The starting design is a 93-residue minibinder modelled against an XRE family transcriptional regulator from Haemophilus parahaemolyticus. Every structure and binding outcome here is a computed prediction, and none comes from an assay.

Target sequence: MDNLKPNAKEFYNPSPEYISGLIAIIQNKTGFSLAKIDYMLGLSRGTLRNYMRDPQTDERYRPHPYTVQFTLEELIKNLQAEKSE

Starting binder sequence: MTYKELYEEAKEEYELFDDDDDDDDDEDIFEDDEEIEKLLLKAMVSFAKAVAKEKGDPEKAEKFEKKMKGSKMSPKARLKAMLDFLKELAEEE

Backbone model:
């Protein structure tokens, strides 16, 4: 009956600023390049950069899908929990 | 957002080839970081568990988890497994 996602509409933030912040946190904690993060997610190289481009001036921009947002958010939580140990 | 929309968004990213400036990255000699790979896998399983619980079918997330942990998967294979999981949820609506 209900086909609700895990609060996707409530928590989805497609802004390039938001996902840029998530990526910066991951890079700070891991030292990974953007290309390495693309690879680890199974995305084509350059995908994460396209999520962060200026939507008004760069035709390559596209908003990130919620699956990517959620995965990055959970990875950050897991990175924080690992350090607490 | 519906499960079909989640699937369609993820499928688009799986099928896209955005940049053609990668000359030798297809050989990908990235050093594996087993610790971070495990944390990423855990994150993907957390997503599957959240989605399956919302649909009322937590057993699908457990099946997905077993598949992800049952053998070493390339990053593309992991994304494909996520697509298959979402497709199954969308078809059961």

The binder's helix 2 lies along target Met40, Phe70, Glu74 and Asn78. Helix 1 meets target Tyr51, Arg62, Pro65 and Tyr66, while helix 4 rests near target Tyr39 and Gly42. A long acidic loop joins helices 1 and 2. Mutations always refer to the binder, and each mutant is compared with the parent sequence, the best design up to that point.

For the p.Asp28Glu mutant, in which direction, if any, does binding move?

Prediction: No directional change. Neither side chain at this loop position holds a steady contact with the target, so lengthening the acid probably offers little.

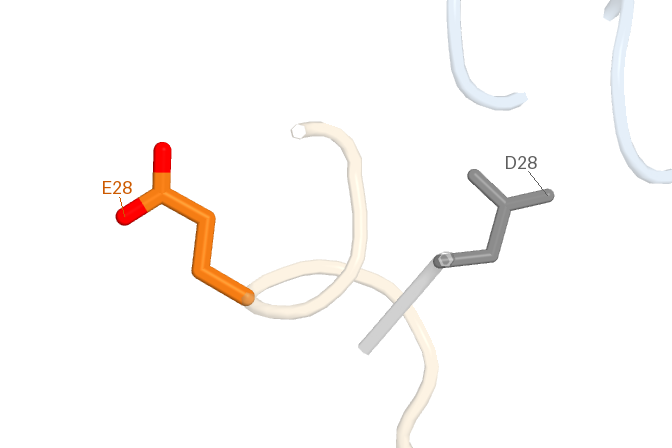
Close-up of p.Asp28Glu, with the old binder laid onto the new pose: old side chain gray, new one orange, and target residues (blue in these close-ups) too distant to draw. Each close-up shows one of several predicted models, with close polar atoms joined by dashes; only those that persist from model to model count as bonds in the text.

How would you characterise the binding outcome of p.Thr2Tyr?

Prediction: Essentially unchanged binding. Thr2, near the binder's N-terminus, has no lasting contact, whereas tyrosine hydrogen-bonds to the backbone of target Pro6 and Ala8 and lies against Asn7 and Ala8. Binder Met1 and Glu9 lose contacts with target Tyr66, which may cancel the gain.

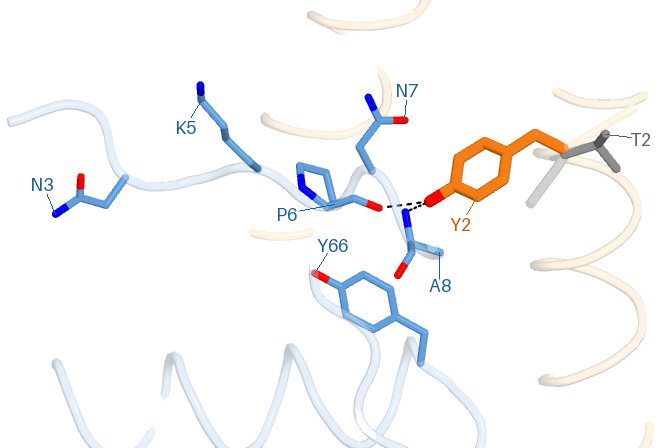
p.Thr2Tyr with target Pro6, Asn7, Ala8 and Tyr66.

True or false: combining p.Asp25Ser, p.Glu31Asp and p.Phe47Gly changes binding very little?

Prediction: False; binding deteriorates sharply, and the complex cannot be modelled reliably. In the parent's loop, Asp25 makes no steady contact and Glu31 bonds through its backbone to target Lys36. Phe47, in helix 2, sits against target Tyr66, Thr67 and Phe70. Glycine removes that ring and tends to destabilise helices, making it the likeliest cause, though it is not tested alone.

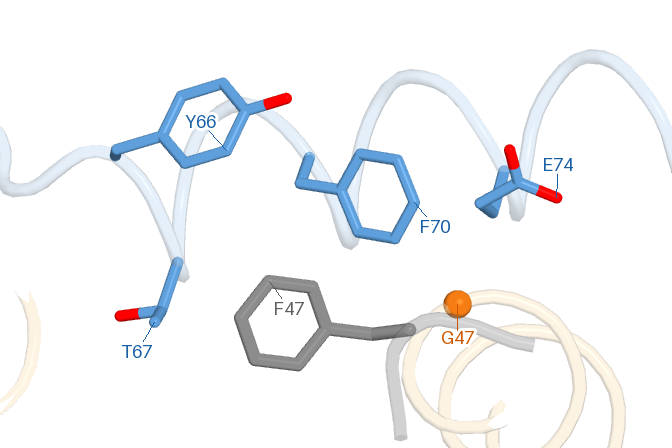
p.Phe47Gly with target Tyr66, Thr67, Phe70 and Glu74.

Does p.Ala10Leu reduce the binder's affinity for the target?

Prediction: No, affinity seems to increase. Ala10 in helix 1 only grazes target Thr67, while leucine reaches far enough to pack against it, plausibly filling a gap with a nonpolar, helix-friendly side chain. Elsewhere, binder Leu39 gains contact with target Glu82, and binder Lys76 loses its hydrogen bond to target Gly42. This mutant becomes the parent sequence.

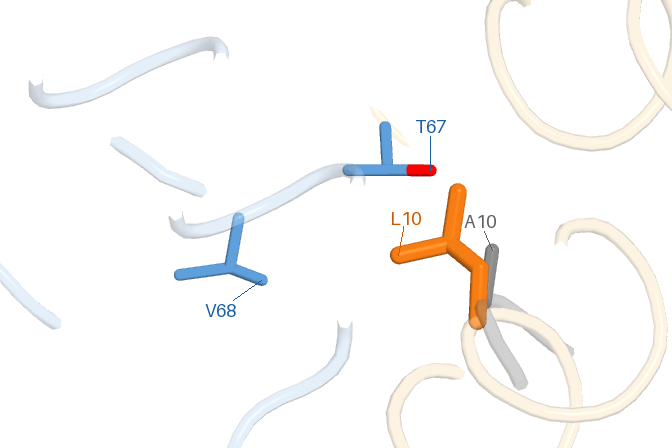
p.Ala10Leu with target Thr67 and Val68.

Which way, if at all, does p.Met82Gln shift binding?

Prediction: No appreciable shift. Met82 in helix 4 skims target Thr67, and the similarly sized but polar glutamine settles against it. Closer contact with that threonine is apparently not enough in itself, and Met82 stays.

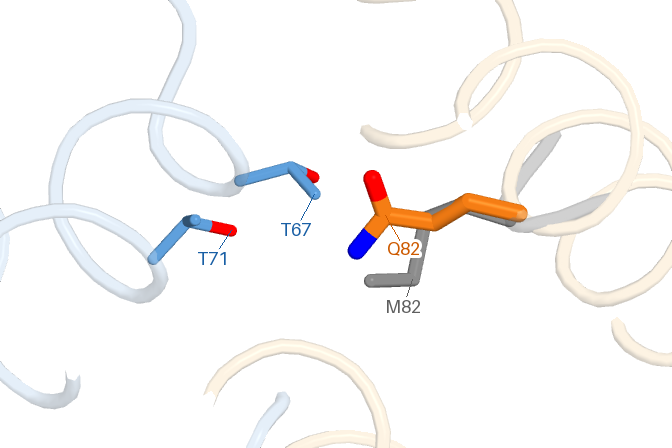
p.Met82Gln with target Thr67 and Thr71.

What is the binding outcome of p.Phe30Leu, p.Glu37Ile and p.Pro75Met together?

Prediction: Severely impaired binding, with no dependable placement on the target. In the parent, loop residue Phe30 has no stable contact, Glu37 in helix 2 brushes target Met40, and Pro75 in helix 4 nestles against target Tyr39 and Met40. Exchanging a compact, rigid ring for a long, flexible chain may spoil that fit, but the other mutations could contribute.

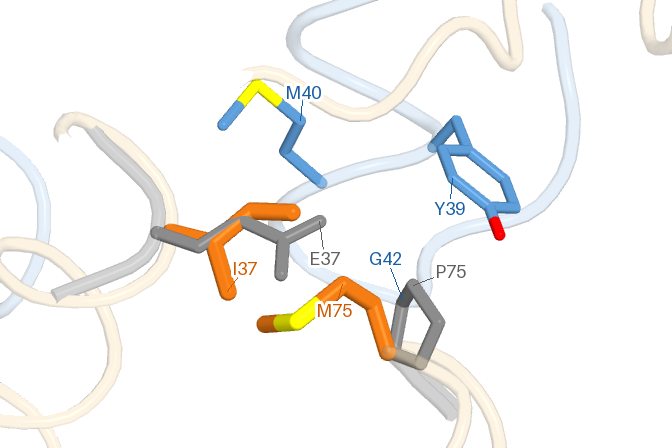
p.Pro75Met and p.Glu37Ile with target Tyr39, Met40 and Gly42.

True or false: p.Glu54Gln binds much as the parent sequence does?

Prediction: True. Glu54 in helix 2 touches target Leu4, while the neutral amide instead meets Pro6 and hydrogen-bonds to its backbone. Binder loop contacts with target Lys36 slip meanwhile. The charge at position 54 appears dispensable.

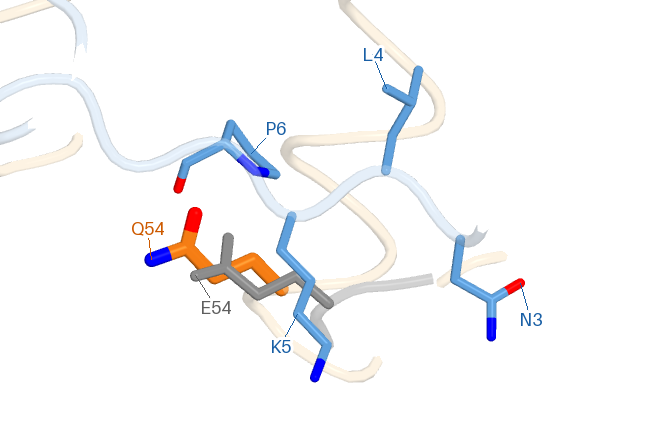
p.Glu54Gln with target Leu4, Lys5 and Pro6.

Does p.Asp32Leu lower affinity?

Prediction: No, affinity seems steady. Loop residue Asp32 has no persistent partner, and leucine finds a nonpolar surface on target Tyr39. Binder Asp28 and Ile29, however, give up backbone hydrogen bonds to target Lys36, so the loop may simply be trading contacts.

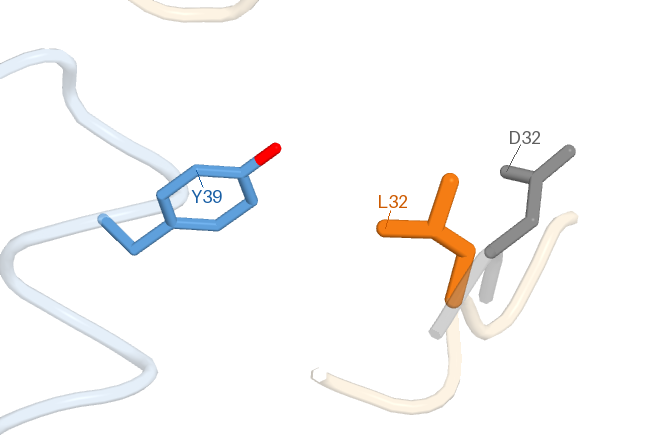
p.Asp32Leu with target Tyr39.

For the mutant carrying p.Glu9Gln, p.Phe17Tyr and p.Asp22Phe, what is the direction of any change in binding?

Prediction: Upward; binding improves. In helix 1, Gln9 keeps glutamate's packing on target Pro65 and its bond to the Tyr66 backbone, and adds a hydrogen bond to target Tyr12. An amide can both donate and accept such bonds, which may suit this spot. In the loop, Tyr17 forms a backbone hydrogen bond with target Ser44, which Phe17 scarcely reaches. Phe22 loses aspartate's backbone bond to target Arg45, and binder Leu10 no longer packs against target Thr67. No mutation can be credited individually, and all three pass into the new parent sequence.

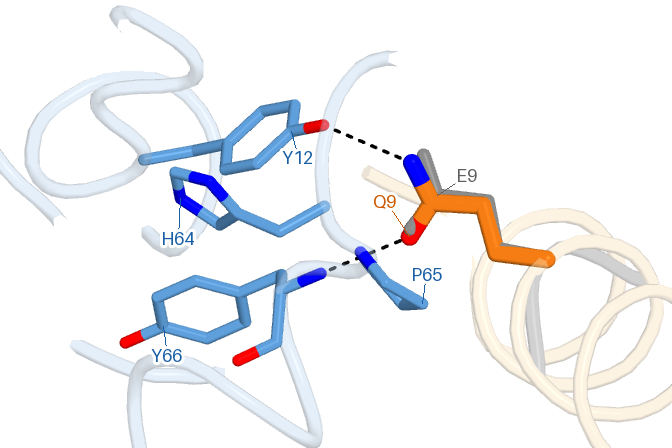
p.Glu9Gln with target Tyr12, His64, Pro65 and Tyr66.

How would you describe binding after p.Leu6Lys, p.Ile29Tyr and p.Met44Gln?

Prediction: Impaired binding. Lys6 in helix 1 retains leucine's contact with target Tyr66 and adds hydrogen bonds to Pro6 and Asn7. In the loop, Tyr29 loses isoleucine's packing and backbone bond with target Lys36. Position 44 in helix 2 stays marginal, near target Thr71. The lost loop contacts, or the cost of making nonpolar helix positions polar, may outweigh the new bonds.

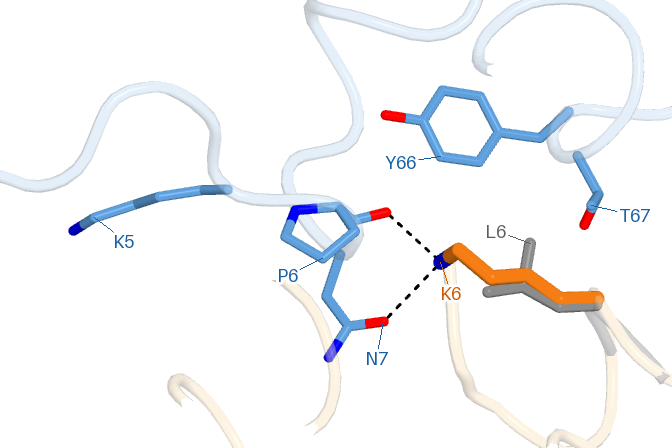
p.Leu6Lys with target Pro6, Asn7 and Tyr66.

True or false: together, p.Phe30Tyr, p.Asp32Leu and p.Glu54Gln have little effect on binding?

Prediction: True. Either aromatic ring at loop position 30 rests on target Tyr39. Leu32 spreads over target Lys36, Tyr39 and Met40, where aspartate only skirts Lys36, and position 54 swaps contact with target Lys5 for a hydrogen bond to Asn7. The latter two mutations are also neutral singly in the previous parent, and the added contacts do not explain the flat result.

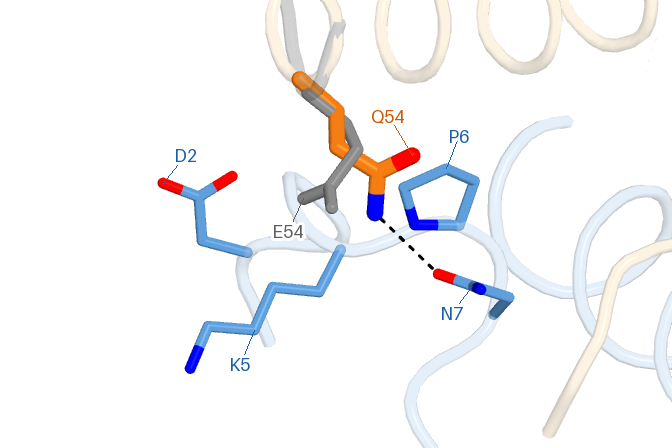
p.Glu54Gln with target Lys5, Pro6 and Asn7.

Do p.Asp21Phe, p.Glu31Trp and p.Leu40Glu jointly weaken affinity?

Prediction: Yes, affinity seems to decrease. In the loop, Phe21 lies against target Arg45, whereas aspartate just grazes Gly46, and Trp31 loses glutamate's backbone bond to target Lys36. In helix 2, Leu40 contacts target Met40 and Leu75, but glutamate keeps only Met40. A charge on this hydrophobic patch is a plausible liability, although its effect is not isolated.

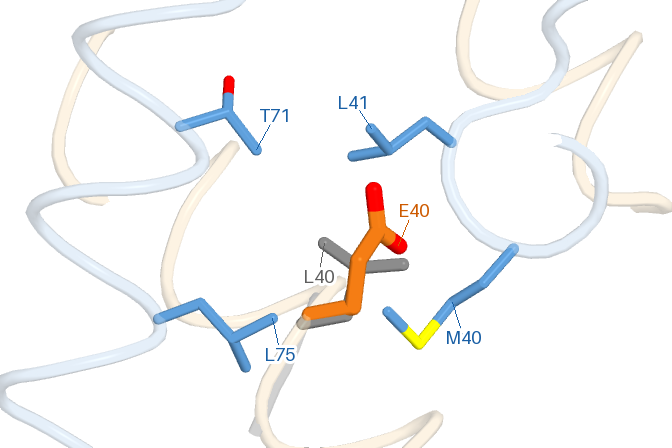
p.Leu40Glu with target Met40, Leu41, Thr71 and Leu75.

In which direction, if any, do p.Tyr17Trp, p.Leu40Thr and p.Phe47Leu move binding?

Prediction: Downward; binding deteriorates. Where Tyr17 has a backbone bond to target Ser44, tryptophan covers Tyr39, Gly42, Leu43 and Ser44 and bonds to the backbone of Gly42 and Leu43. Leu47 keeps the parent's contact with target Phe70 and adds Thr67, but the short, polar Thr40 hardly reaches target Met40 and Leu75. Thinner packing along helix 2 may cost more than the loop gains.

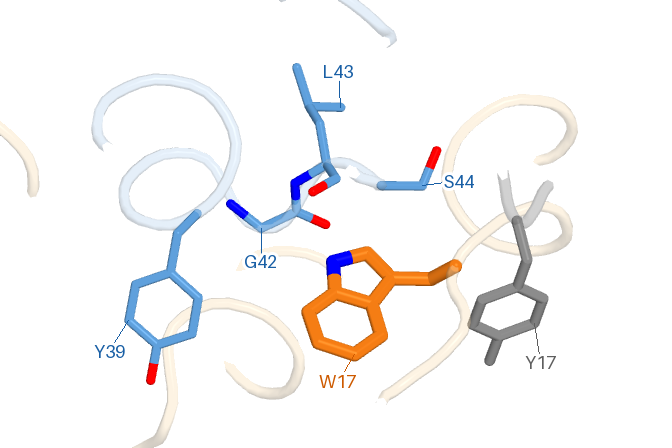
p.Tyr17Trp with target Tyr39, Gly42, Leu43 and Ser44.

What binding outcome follows from p.Phe47Tyr, p.Pro75Leu and p.Leu79Ile?

Prediction: Greatly impaired binding, leaving no trustworthy model of the complex. In the parent, Phe47 meets target Phe70, while Pro75 and Leu79 set helix 4 against target Tyr39, Met40 and Gly42. An added hydroxyl, a lost proline ring or a beta-branched side chain in a helix could each disturb the fit. Every mutant altered at 47 or 75 fares worse, though always with other mutations present.

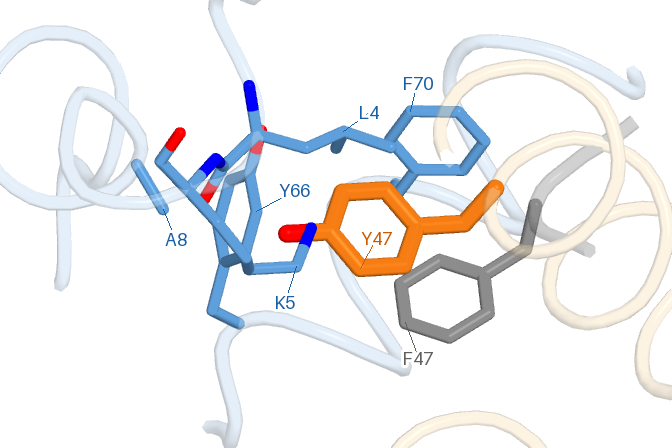
p.Phe47Tyr, laid onto the earlier design's pose, with target Ala8, Tyr66 and Phe70.

True or false: p.Asp33Pro makes little difference to binding?

Prediction: True. Both residues touch target Phe32 from the loop just before helix 2. That contact seems not to need the charge, and the backbone appears to accept proline's rigidity. Asp33 is retained.

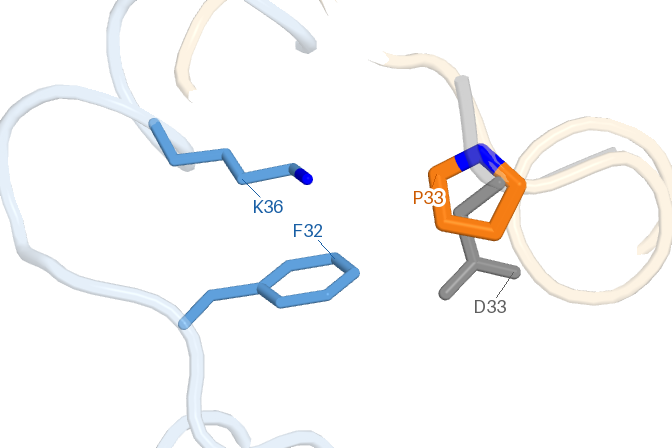
p.Asp33Pro with target Phe32 and Lys36.

Does combining p.Leu16Glu, p.Asp33Pro and p.Leu39Glu reduce affinity?

Prediction: Yes, affinity seems to fall. Pro33 still touches target Phe32 and is neutral alone, which points to the new glutamates. Loop position 16 is only lightly engaged, staying near target Arg62 but leaving Ser44. In helix 2, Glu39 preserves leucine's contacts with target Asn78, Leu79 and Glu82, yet brings a negative charge close to Glu82. Repulsion is a reasonable inference.

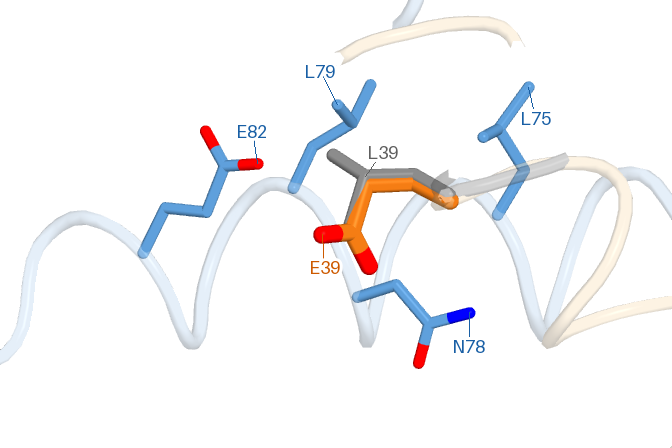
p.Leu39Glu with target Leu75, Asn78, Leu79 and Glu82.

The best design overall carries p.Glu9Gln, p.Ala10Leu, p.Phe17Tyr and p.Asp22Phe. It is predicted to bind far better than the starting design, with a confidently modelled interface.

Final binder sequence: MTYKELYEQLKEEYELYDDDDFDDDDEDIFEDDEEIEKLLLKAMVSFAKAVAKEKGDPEKAEKFEKKMKGSKMSPKARLKAMLDFLKELAEEE

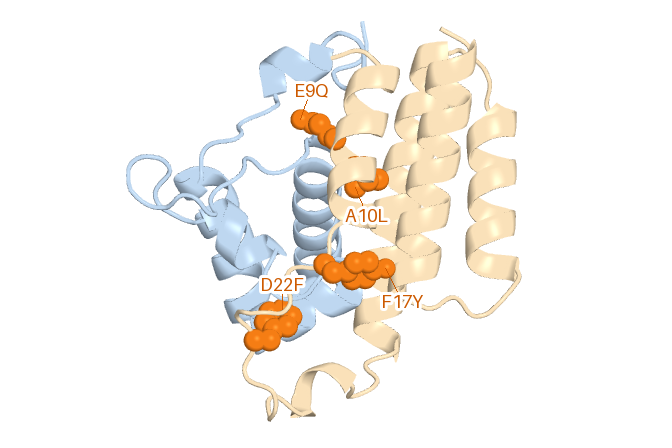
The whole final complex, with the target pale blue, the binder pale orange and side chains that differ from the start as orange spheres.

For this target, the predictions favor a hydrophobic face on helix 2: binder Leu39 against target Leu79, Leu40 against target Met40 and Leu75, and Phe47 against target Phe70. On helix 4, they favor compact Pro75 beside target Tyr39 and Met40, with Leu79 over target Gly42. These preferences rest on combined mutations, so each is tentative.

On helix 1, leucine is favored over alanine at position 10, the only gain traced to a single mutation, although its packing on target Thr67 does not persist. The best model also pairs the Gln9 amide with target Tyr12 and Tyr66, and the untested Glu13 with target Tyr51 and Arg62. Its loop makes backbone hydrogen bonds from positions 17, 29 and 31 to target Ser44 or Lys36.

The predictions argue against charged or short polar side chains at binder position 40, an added acid near target Glu82, and replacing Phe47 or Pro75. Extra contacts at binder positions 2, 32, 54 and 82 bring no predicted benefit.